Q: The target is a bacterial DNA-binding protein of the MmcQ/YjbR family: MNYDSLCKYLEAKPDSRRDMPFGADTLVFKVMGKIFALVAWQADPLTVNLKVDPVEALFLRKQYPAVMAGYHMNKKHWNTVTLDGSIPDAEIQRMIDDSYGLVVKGLSKAQQDRLRMMGWMDDEA

The starting binder is an antibody Fv: VH: QITLKESGPTLVKPTQTLTLTCTVSGFSLEDALINWIRQPPGKALEWLGVIAGIFSTQYNAAFMSRLTITKDNSKNQVVLTMNNMDPVDTATYYCARGDYDDFTYYLDYWGQGTLVTVSS VL: DIQMTQSPSSLSASVGDRVTITCKASQDLYRNLAWYQQKPGKAPKLLIYDASTRDTGVPDRFSGSGYGTDFTFTISSLQPEDIATYFCQQQLSIRVTFGQGTKLEIK

Predicted complex (target, then binder):
Amino acid sequence: MNYDSLCKYLEAKPDSRRDMPFGADTLVFKVMGKIFALVAWQADPLTVNLKVDPVEALFLRKQYPAVMAGYHMNKKHWNTVTLDGSIPDAEIQRMIDDSYGLVVKGLSKAQQDRLRMMGWMDDEA
Amino acid sequence: QITLKESGPTLVKPTQTLTLTCTVSGFSLEDALINWIRQPPGKALEWLGVIAGIFSTQYNAAFMSRLTITKDNSKNQVVLTMNNMDPVDTATYYCARGDYDDFTYYLDYWGQGTLVTVSS
Amino acid sequence: DIQMTQSPSSLSASVGDRVTITCKASQDLYRNLAWYQQKPGKAPKLLIYDASTRDTGVPDRFSGSGYGTDFTFTISSLQPEDIATYFCQQQLSIRVTFGQGTKLEIK
């Protein structure tokens, strides 16, 4: 997954907003003001930081050498994923979907309902 | 237990440089946003800037020409440097923590503050 | 930067009264607003974050509401120990900004 395809996928999430609140080195994607992805867009290879269930985080770090504890983030809830070609695009997309879903499930019920109307597909109803 | 404590001089002469140190305990600076805020006597709070782990330091535009915020993770310290002090800079200076978890910018823990008086 | 306008700037009320303070933002915050209490000579203390969530140990008489640009902070029954300045803070941008404060006094 390259920069352009990563950004297109992140921007396609319902109500996704892109921003650079921390300066020029980090591209941030938010849903209703809450961050669900951070992209080190100048890094080679690219990295993306994604929110993750703590149990799943440990499993993914064990399964993929390119998945590490979130760099300068809550290591329990965030992974850093290196886009070096070792992880299939479909897996990266699932990790993005999971990050987005975790963030949305932390929003108010009214906010979640608005996002469902905008096309958010809750994994478990 | 989470604590922040400001330390440094309480009296500074006009034109001098102020250096304040925020010493933290009970959390890692790598996992936190540390803000500097000041409050002139009897007036509103003024945000000065913030330093974070992987992110660029951000400054209030009104002060950015004379502010520097740095940190030393090994010492659990954040340092504010403010050049060319003037009597209007007399204020209580606070450091305060924002949590990295979900990138919340509300300030859950504050230092007790230190009054800095600028006078000849 | 996001501008915060708080009203009233001061108010006086009796013990047991319901107190309401408002905060307006120059742009949509969603629910990203916090409320603080600052007692005389003390550092500010967080009371409410995400518009309506009370911080740990904050009494039930303190509440917040609102979405978007208009937010309300309420003390349901004023107590003598609630003498303080109260202020809002937008928590949407890392470049945080504060309301100018509301000084609350007991009659």
């Amino acid at each position: 997954m390259n920069y352009d395809s990563l950004c297109k996928y992140l921007e396609a999430k319902p109500d996704s907003r892109r921003d650079m609140p921390f300066g020029a080195d980090t591209l941030v994607f938010k849903v209703m003001g809450k961050i669900f992805a951070l992209v080190a867009w100048q890094a080679d290879p690219l990295t993306v930081n994604l929110k993750v269930d703590p149990v799943e985080a440990l499993f993914l770090r064990k399964q993929y050498p390119a998945v590490m504890a979130g760099y300068h983030m809550n290591k329990k809830h965030w992974n850093t994923v290196t886009l070096d070609g070792s992880i299939p695009d479909a897996e990266i997309q699932r990790m993005i979907d999971d990050s987005y879903g975790l963030v949305v499930k932390g929003l108010s019920k009214a906010q979640q309902d608005r996002l469902r109307m905008m096309g958010w597909m809750d994994d478990e109803a | 237990q989470i604590t922040l404590k400001e330390s440094g001089p309480t009296l500074v002469k006009p034109t001098q440089t102020l250096t304040l140190t925020c010493t933290v305990s009970g959390f890692s600076l790598e996992d936190a946003l540390i803000n500097w805020i000041r409050q002139p006597p009897g007036k509103a709070l003024e945000w000065l800037g913030v330093i974070a782990g992987i992110f660029s330091t951000q400054y209030n535009a009104a002060f950015m020409s004379r502010l520097t915020i740095t940190k030393d993770n090994s010492k659990n310290q954040v340092v504010l440097t403010m050049n060319n002090m003037d009597p209007v800079d007399t204020a209580t200076y606070y450091c305060a923590r924002g949590d990295y978890d979900d990138f919340t910018y509300y300030l859950d823990y504050w230092g007790q503050g230190t009054l800095v008086t600028v006078s000849s | 930067d996001i501008q915060m306008t708080q009203s009233p700037s001061s108010l006086s009320a009796s013990v047991g009264d319901r107190v309401t303070i408002t905060c307006k933002a120059s742009q949509d915050l969603y629910r990203n607003l916090a409320w603080y209490q600052q007692k005389p000579g003390k550092a500010p203390k967080l009371l409410i974050y995400d518009a309506s969530t009370r911080d740990t140990g904050v009494p039930d008489r303190f509440s917040g509401s609102g979405y978007g640009t208009d937010f309300t902070f309420t003390i349901s029954s004023l107590q003598p120990e609630d003498i303080a300045t109260y202020f809002c803070q937008q928590q949407l941008s890392i470049r945080v900004t504060f309301g100018q404060g509301t000084k609350l006094e007991i009659k």

Where do they meet?

A: All structures and outcomes here are computed, and none is confirmed by experiment. Numbering runs sequentially along each chain; H: and L: mark the antibody's heavy and light chains, and target residues have no prefix.

H:Phe55 and H:Phe103 cover a hydrophobic patch around Phe22 and Leu38, beside the loop from Tyr71 to His77. The light chain meets Met32, Gly33 and Gln111. Salt bridges join H:Asp102 to Lys51 and L:Asp50 to Lys34.

Q: The first round is H:Y100T + H:D101I + L:Q91S. In CDR-H3, H:Tyr100 rests on His72 and H:Asp101 grazes Asn74, His77 and Trp78; in CDR-L3, L:Gln91 brushes Lys34. Where does the variant stand?

A: Ahead of the start in predicted binding, so it becomes the parent sequence. H:Thr100 hydrogen-bonds to the Asn74 backbone, H:Ile101 lies against Asn74 and His77, and both make backbone hydrogen bonds to Trp78. L:Ser91 has no lasting contact. CDR-H3 probably fits more closely, though no single substitution can take the credit.

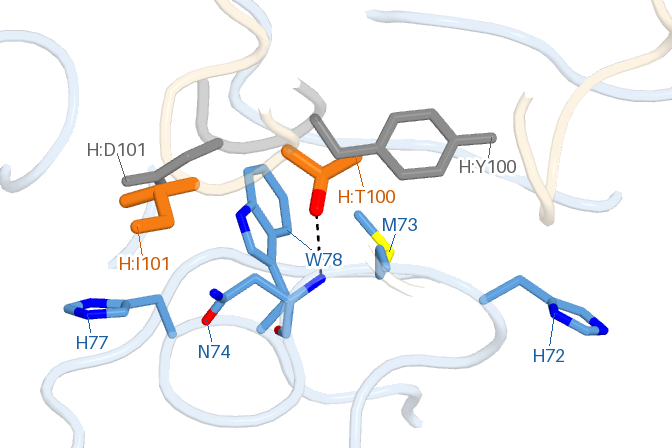
H:D101I and H:Y100T beside His72, Asn74, His77 and Trp78, with old side chains gray, new ones orange and target residues blue. Only one of the repeated predictions is pictured each time, with dashes for its possible hydrogen bonds; some don't hold up in repeat predictions, and the text doesn't count them.

Q: H:Phe55 in CDR-H2 touches Phe22 and Leu38. Does binding survive H:F55W intact?

A: Yes, it is predicted to be about the same, and the parent sequence stays. Tryptophan keeps both contacts and reaches Met73, suggesting room for a larger ring but little to gain from it.

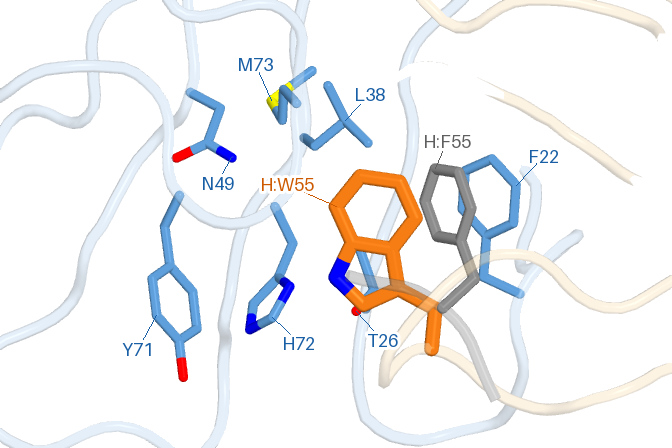
H:F55W among Phe22, Leu38 and Met73.

Q: H:Gly53 in CDR-H2 skims His72, while H:Ile101 contacts Asn74, His77 and Trp78. Does H:G53Y + H:I101W raise, lower or preserve binding?

A: It lowers predicted binding sharply, and the pair is dropped. The variant cannot be placed reliably, so its contacts are unknown. Either large ring might crowd the target's loop.

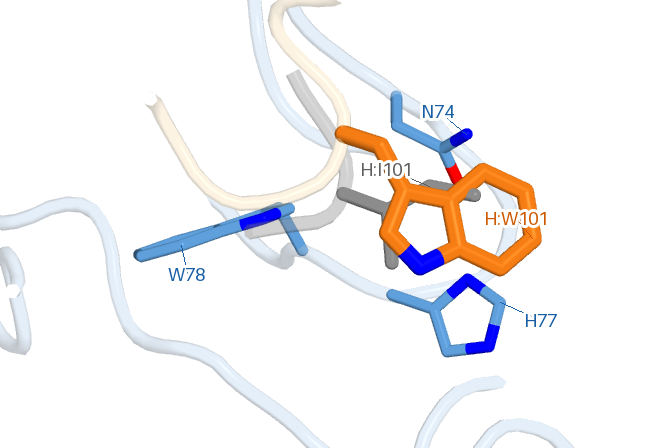
H:I101W near Asn74, His77 and Trp78.

Q: H:Phe55 meets Phe22 and Leu38, L:Tyr30 in CDR-L1 covers Met32 and Gly33, and L:Ile94 in CDR-L3 touches Phe22. Where does H:F55Y + L:Y30K + L:I94Y stand?

A: Far behind the parent sequence in the predictions, with no dependable arrangement of the complex. Three packing residues become more polar together, and their effects cannot be separated.

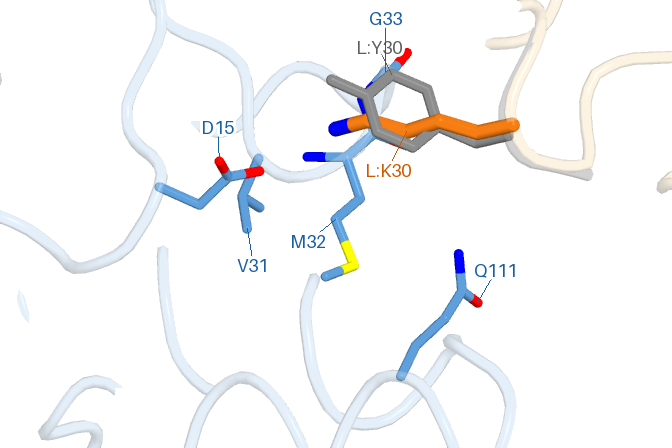
L:Y30K laid onto the parent's pose, near Met32 and Gly33.

Q: Does binding survive H:I101P, which replaces the isoleucine lying against Asn74 and His77?

A: No, it is predicted to weaken, so isoleucine stays. Proline keeps the Asn74 contact and the backbone bond to Trp78 but loses His77, and neighboring H:Thr100 loses its own bond to Trp78. The rigid ring may distort CDR-H3.

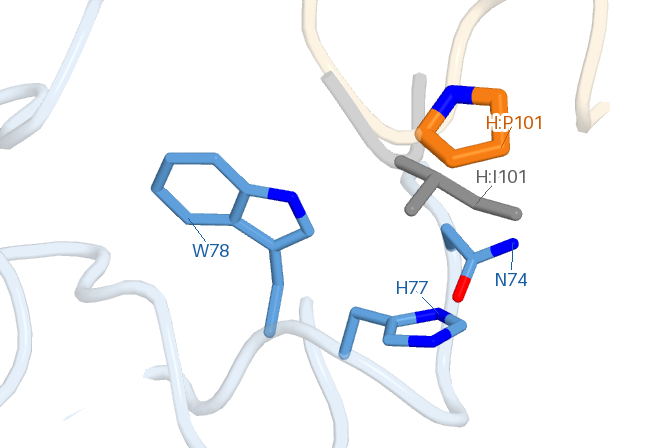
H:I101P beside Asn74, His77 and Trp78.

Q: L:Leu92 in CDR-L3 sits against Gly33. What does L:L92P do to binding?

A: It lowers modelled binding and is set aside. Proline only grazes Lys30, and the H:Thr100 bond to Trp78 disappears. A constrained light-chain backbone may shift how the heavy chain sits.

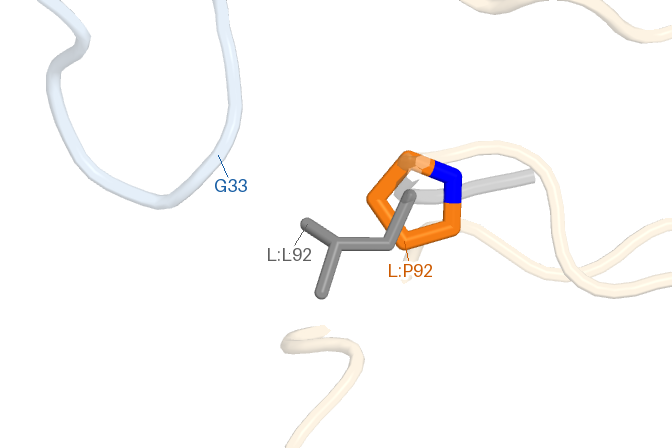
L:L92P next to Gly33.

Q: H:Asp31 in CDR-H1 touches Met73 and Asn74. How does H:D31E compare with the parent sequence?

A: It comes out ahead in the predictions and is carried forward. Glutamate keeps both contacts and adds Lys75, while H:Ile54 gains a backbone hydrogen bond to Thr26. The extra methylene plausibly lets the acid reach toward the lysine.

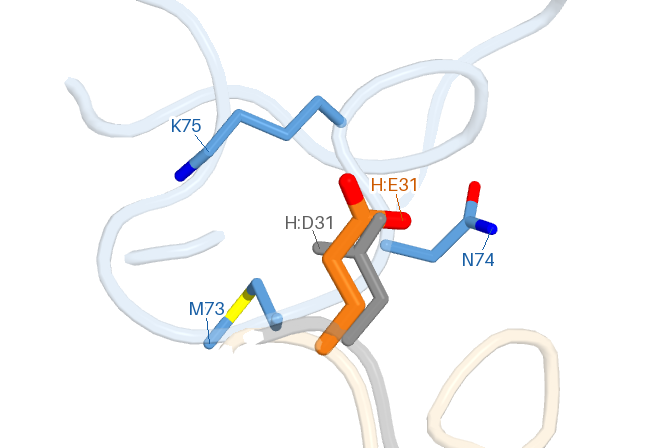
H:D31E alongside Met73, Asn74 and Lys75.

Q: H:Gly53 skims His72, H:Thr100 contacts Met73, Asn74 and Trp78, and L:Asp50 in CDR-L2 pairs with Lys34. Does binding withstand H:G53H + H:T100F + L:D50Y?

A: No, it is expected to weaken greatly, and the parent sequence stays. No trustworthy structure emerges. Added bulk, the missing threonine hydroxyl and the removal of an acid facing Lys34 could each contribute.

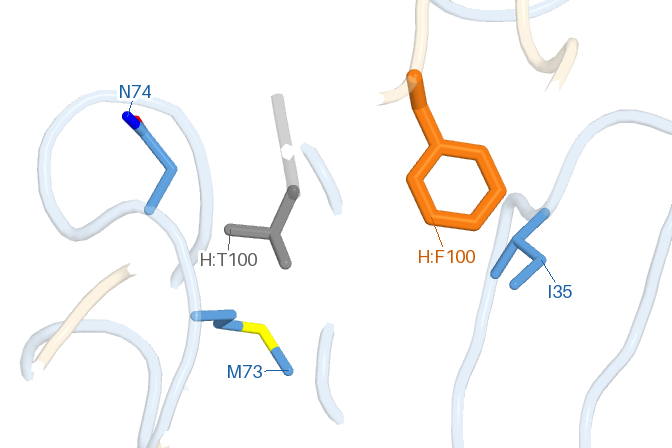
H:T100F laid onto the parent's pose, near Ile35, Met73 and Asn74.

Q: H:Glu31 spans Met73 to Lys75, and H:Ser56 in CDR-H2 touches Gly23. Does H:E31D + H:S56G raise, lower or preserve binding?

A: It lowers computed binding, so neither is kept. Aspartate just brushes Met73 and Asn74, glycine makes no stable contact, and H:Glu30 loses a salt bridge to Lys75. This fits the earlier preference for the longer acid, though the glycine may matter too.

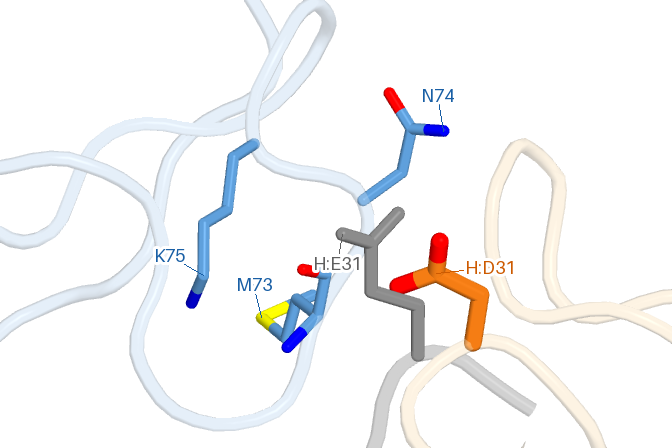
H:E31D near Met73, Asn74 and Lys75.

Q: L:Tyr30 now hydrogen-bonds to Arg17 and leans on Met32. Where does L:Y30G stand?

A: Far behind the parent sequence in predicted binding, so tyrosine remains. Glycine holds neither contact, and L:Asn32 loses its hydrogen bond to Lys34. The tyrosine probably anchors this side of the interface.

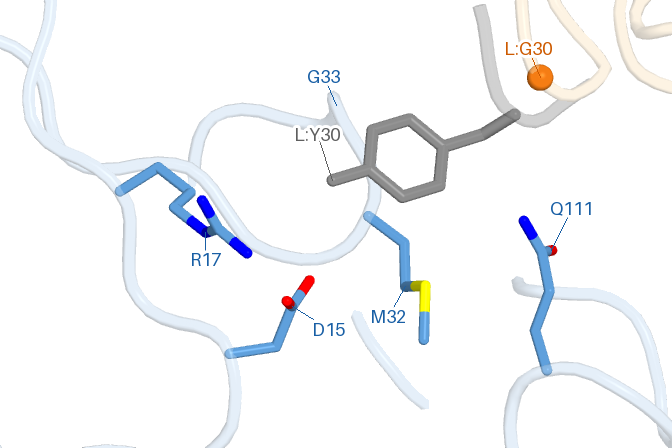
L:Y30G with Arg17, Met32 and Gly33.

Q: In CDR-H1, H:Glu30 touches His72 and pairs with Lys75, while H:Leu33 has no consistent contact. Does binding survive H:E30D + H:L33F?

A: Yes, and it is predicted to improve, giving a new parent sequence. H:Asp30 trades the salt bridge for a hydrogen bond to His72, H:Phe33 reaches Phe22, and H:Gln58 bonds to the Pro21 backbone. Aromatic packing, the new hydrogen bonds or both may be responsible.

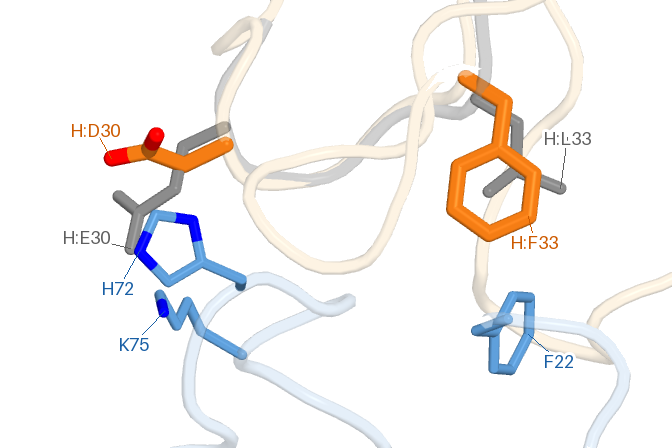
H:E30D + H:L33F with Phe22, His72 and Lys75.

Q: L:Leu92 rests on Gly33, and L:Val96, also in CDR-L3, has no steady partner on the target. What does L:L92D + L:V96T do to binding?

A: It raises predicted binding, and both join the parent sequence. L:Asp92 only skims Gly33 and L:Thr96 makes no lasting contact, so their own contacts do not explain the gain. L:Asn32 acquires a hydrogen bond to the Gly33 backbone, which suggests an indirect effect.

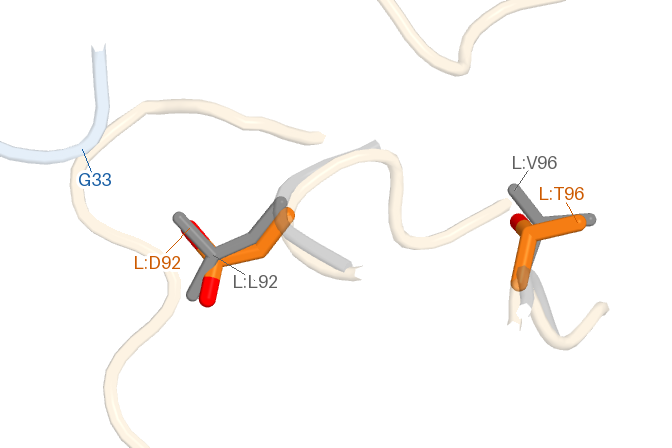
L:L92D + L:V96T shown with Gly33.

Q: H:Ile54 in CDR-H2 lies on Tyr71 and His72, H:Ile101 on Asn74 and His77, and L:Tyr30 on Met32 and Gly33. Where does H:I54S + H:I101T + L:Y30D stand?

A: Far behind the parent sequence as modelled, and it is dropped. H:Ser54 hydrogen-bonds to His72 and H:Thr101 to Asn74, but the packing on Tyr71 goes, L:Asp30 hardly reaches Met32, and the light chain loses contacts at Gly33, Ser108 and Gln111. The new polar bonds apparently cannot make up for the lost packing.

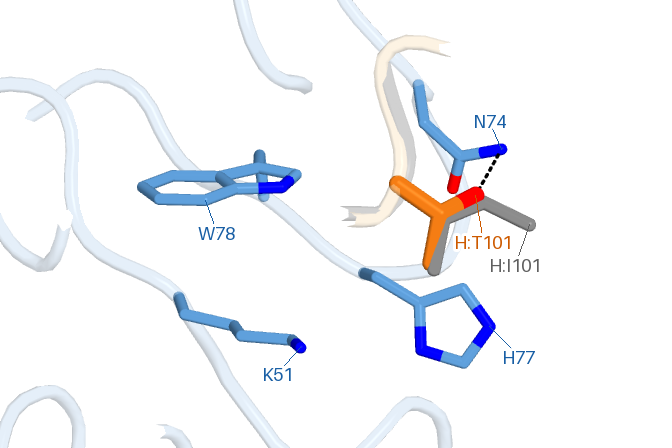
H:I101T near Lys51, Asn74, His77 and Trp78.

Q: H:Glu31 lies along Met73, Asn74 and Lys75, and L:Asp92 skims Gly33. Does binding survive H:E31D + L:D92L intact?

A: No, it is predicted to weaken greatly, and the parent sequence stays. Both restored residues only graze the target, and H:Phe55 loses contact with His72 and Met73. The shorter acid likely costs reach again, but the leucine's share is unresolved.

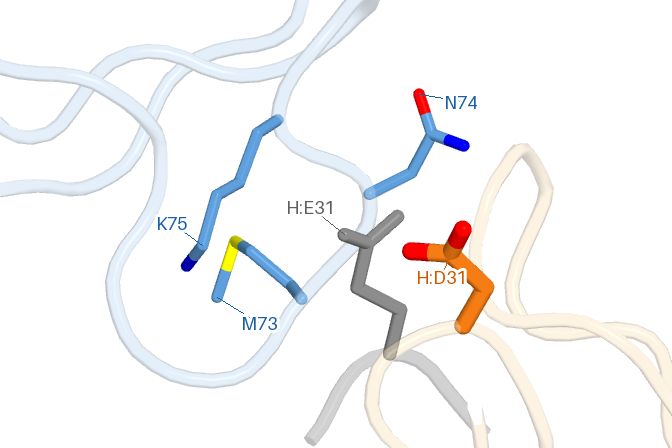
H:E31D beside Met73, Asn74 and Lys75.

Q: Which design is best overall?

A: The one carrying H:E30D + H:D31E + H:L33F + H:Y100T + H:D101I + L:Q91S + L:L92D + L:V96T. It is predicted to bind far better than the start, with a confidently modelled interface: VH: QITLKESGPTLVKPTQTLTLTCTVSGFSLDEAFINWIRQPPGKALEWLGVIAGIFSTQYNAAFMSRLTITKDNSKNQVVLTMNNMDPVDTATYYCARGDTIDFTYYLDYWGQGTLVTVSS VL: DIQMTQSPSSLSASVGDRVTITCKASQDLYRNLAWYQQKPGKAPKLLIYDASTRDTGVPDRFSGSGYGTDFTFTISSLQPEDIATYFCQQSDSIRTTFGQGTKLEIK

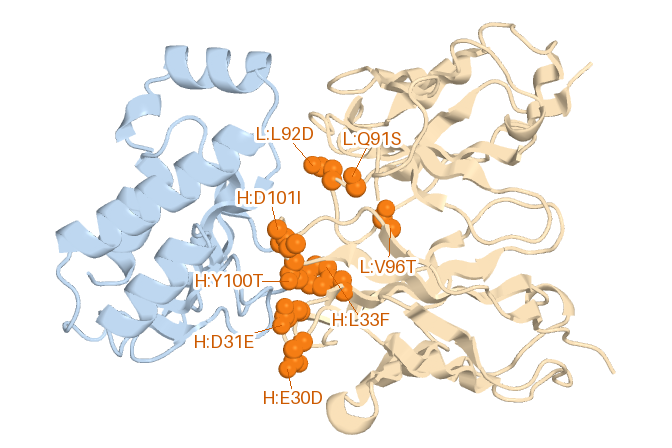
The final complex, with the target pale blue, the binder pale orange and side chains that differ from the start as orange spheres.

Q: What does this target want from a binder?

A: The predictions favor a close fit from His72 to Trp78: the longer acid H:Glu31, supported by a substitution made alone, and the short acid H:Asp30, small polar H:Thr100 and hydrophobic H:Ile101, supported only in combinations. Aromatic H:Phe33, H:Phe55 and H:Phe103 cover the patch around Phe22 and Leu38, with tryptophan tolerated at H:55. L:Tyr30 is favored against Met32, as is the polar pair L:Asp92 and L:Thr96, while acids at H:102 and L:50 pair with Lys51 and Lys34.

The predictions disfavor proline at H:101 or L:92 and removing the L:Tyr30 side chain. Combinations that put a ring at H:53, or swap several packing residues for more polar ones, also fare poorly, though no single member can be blamed.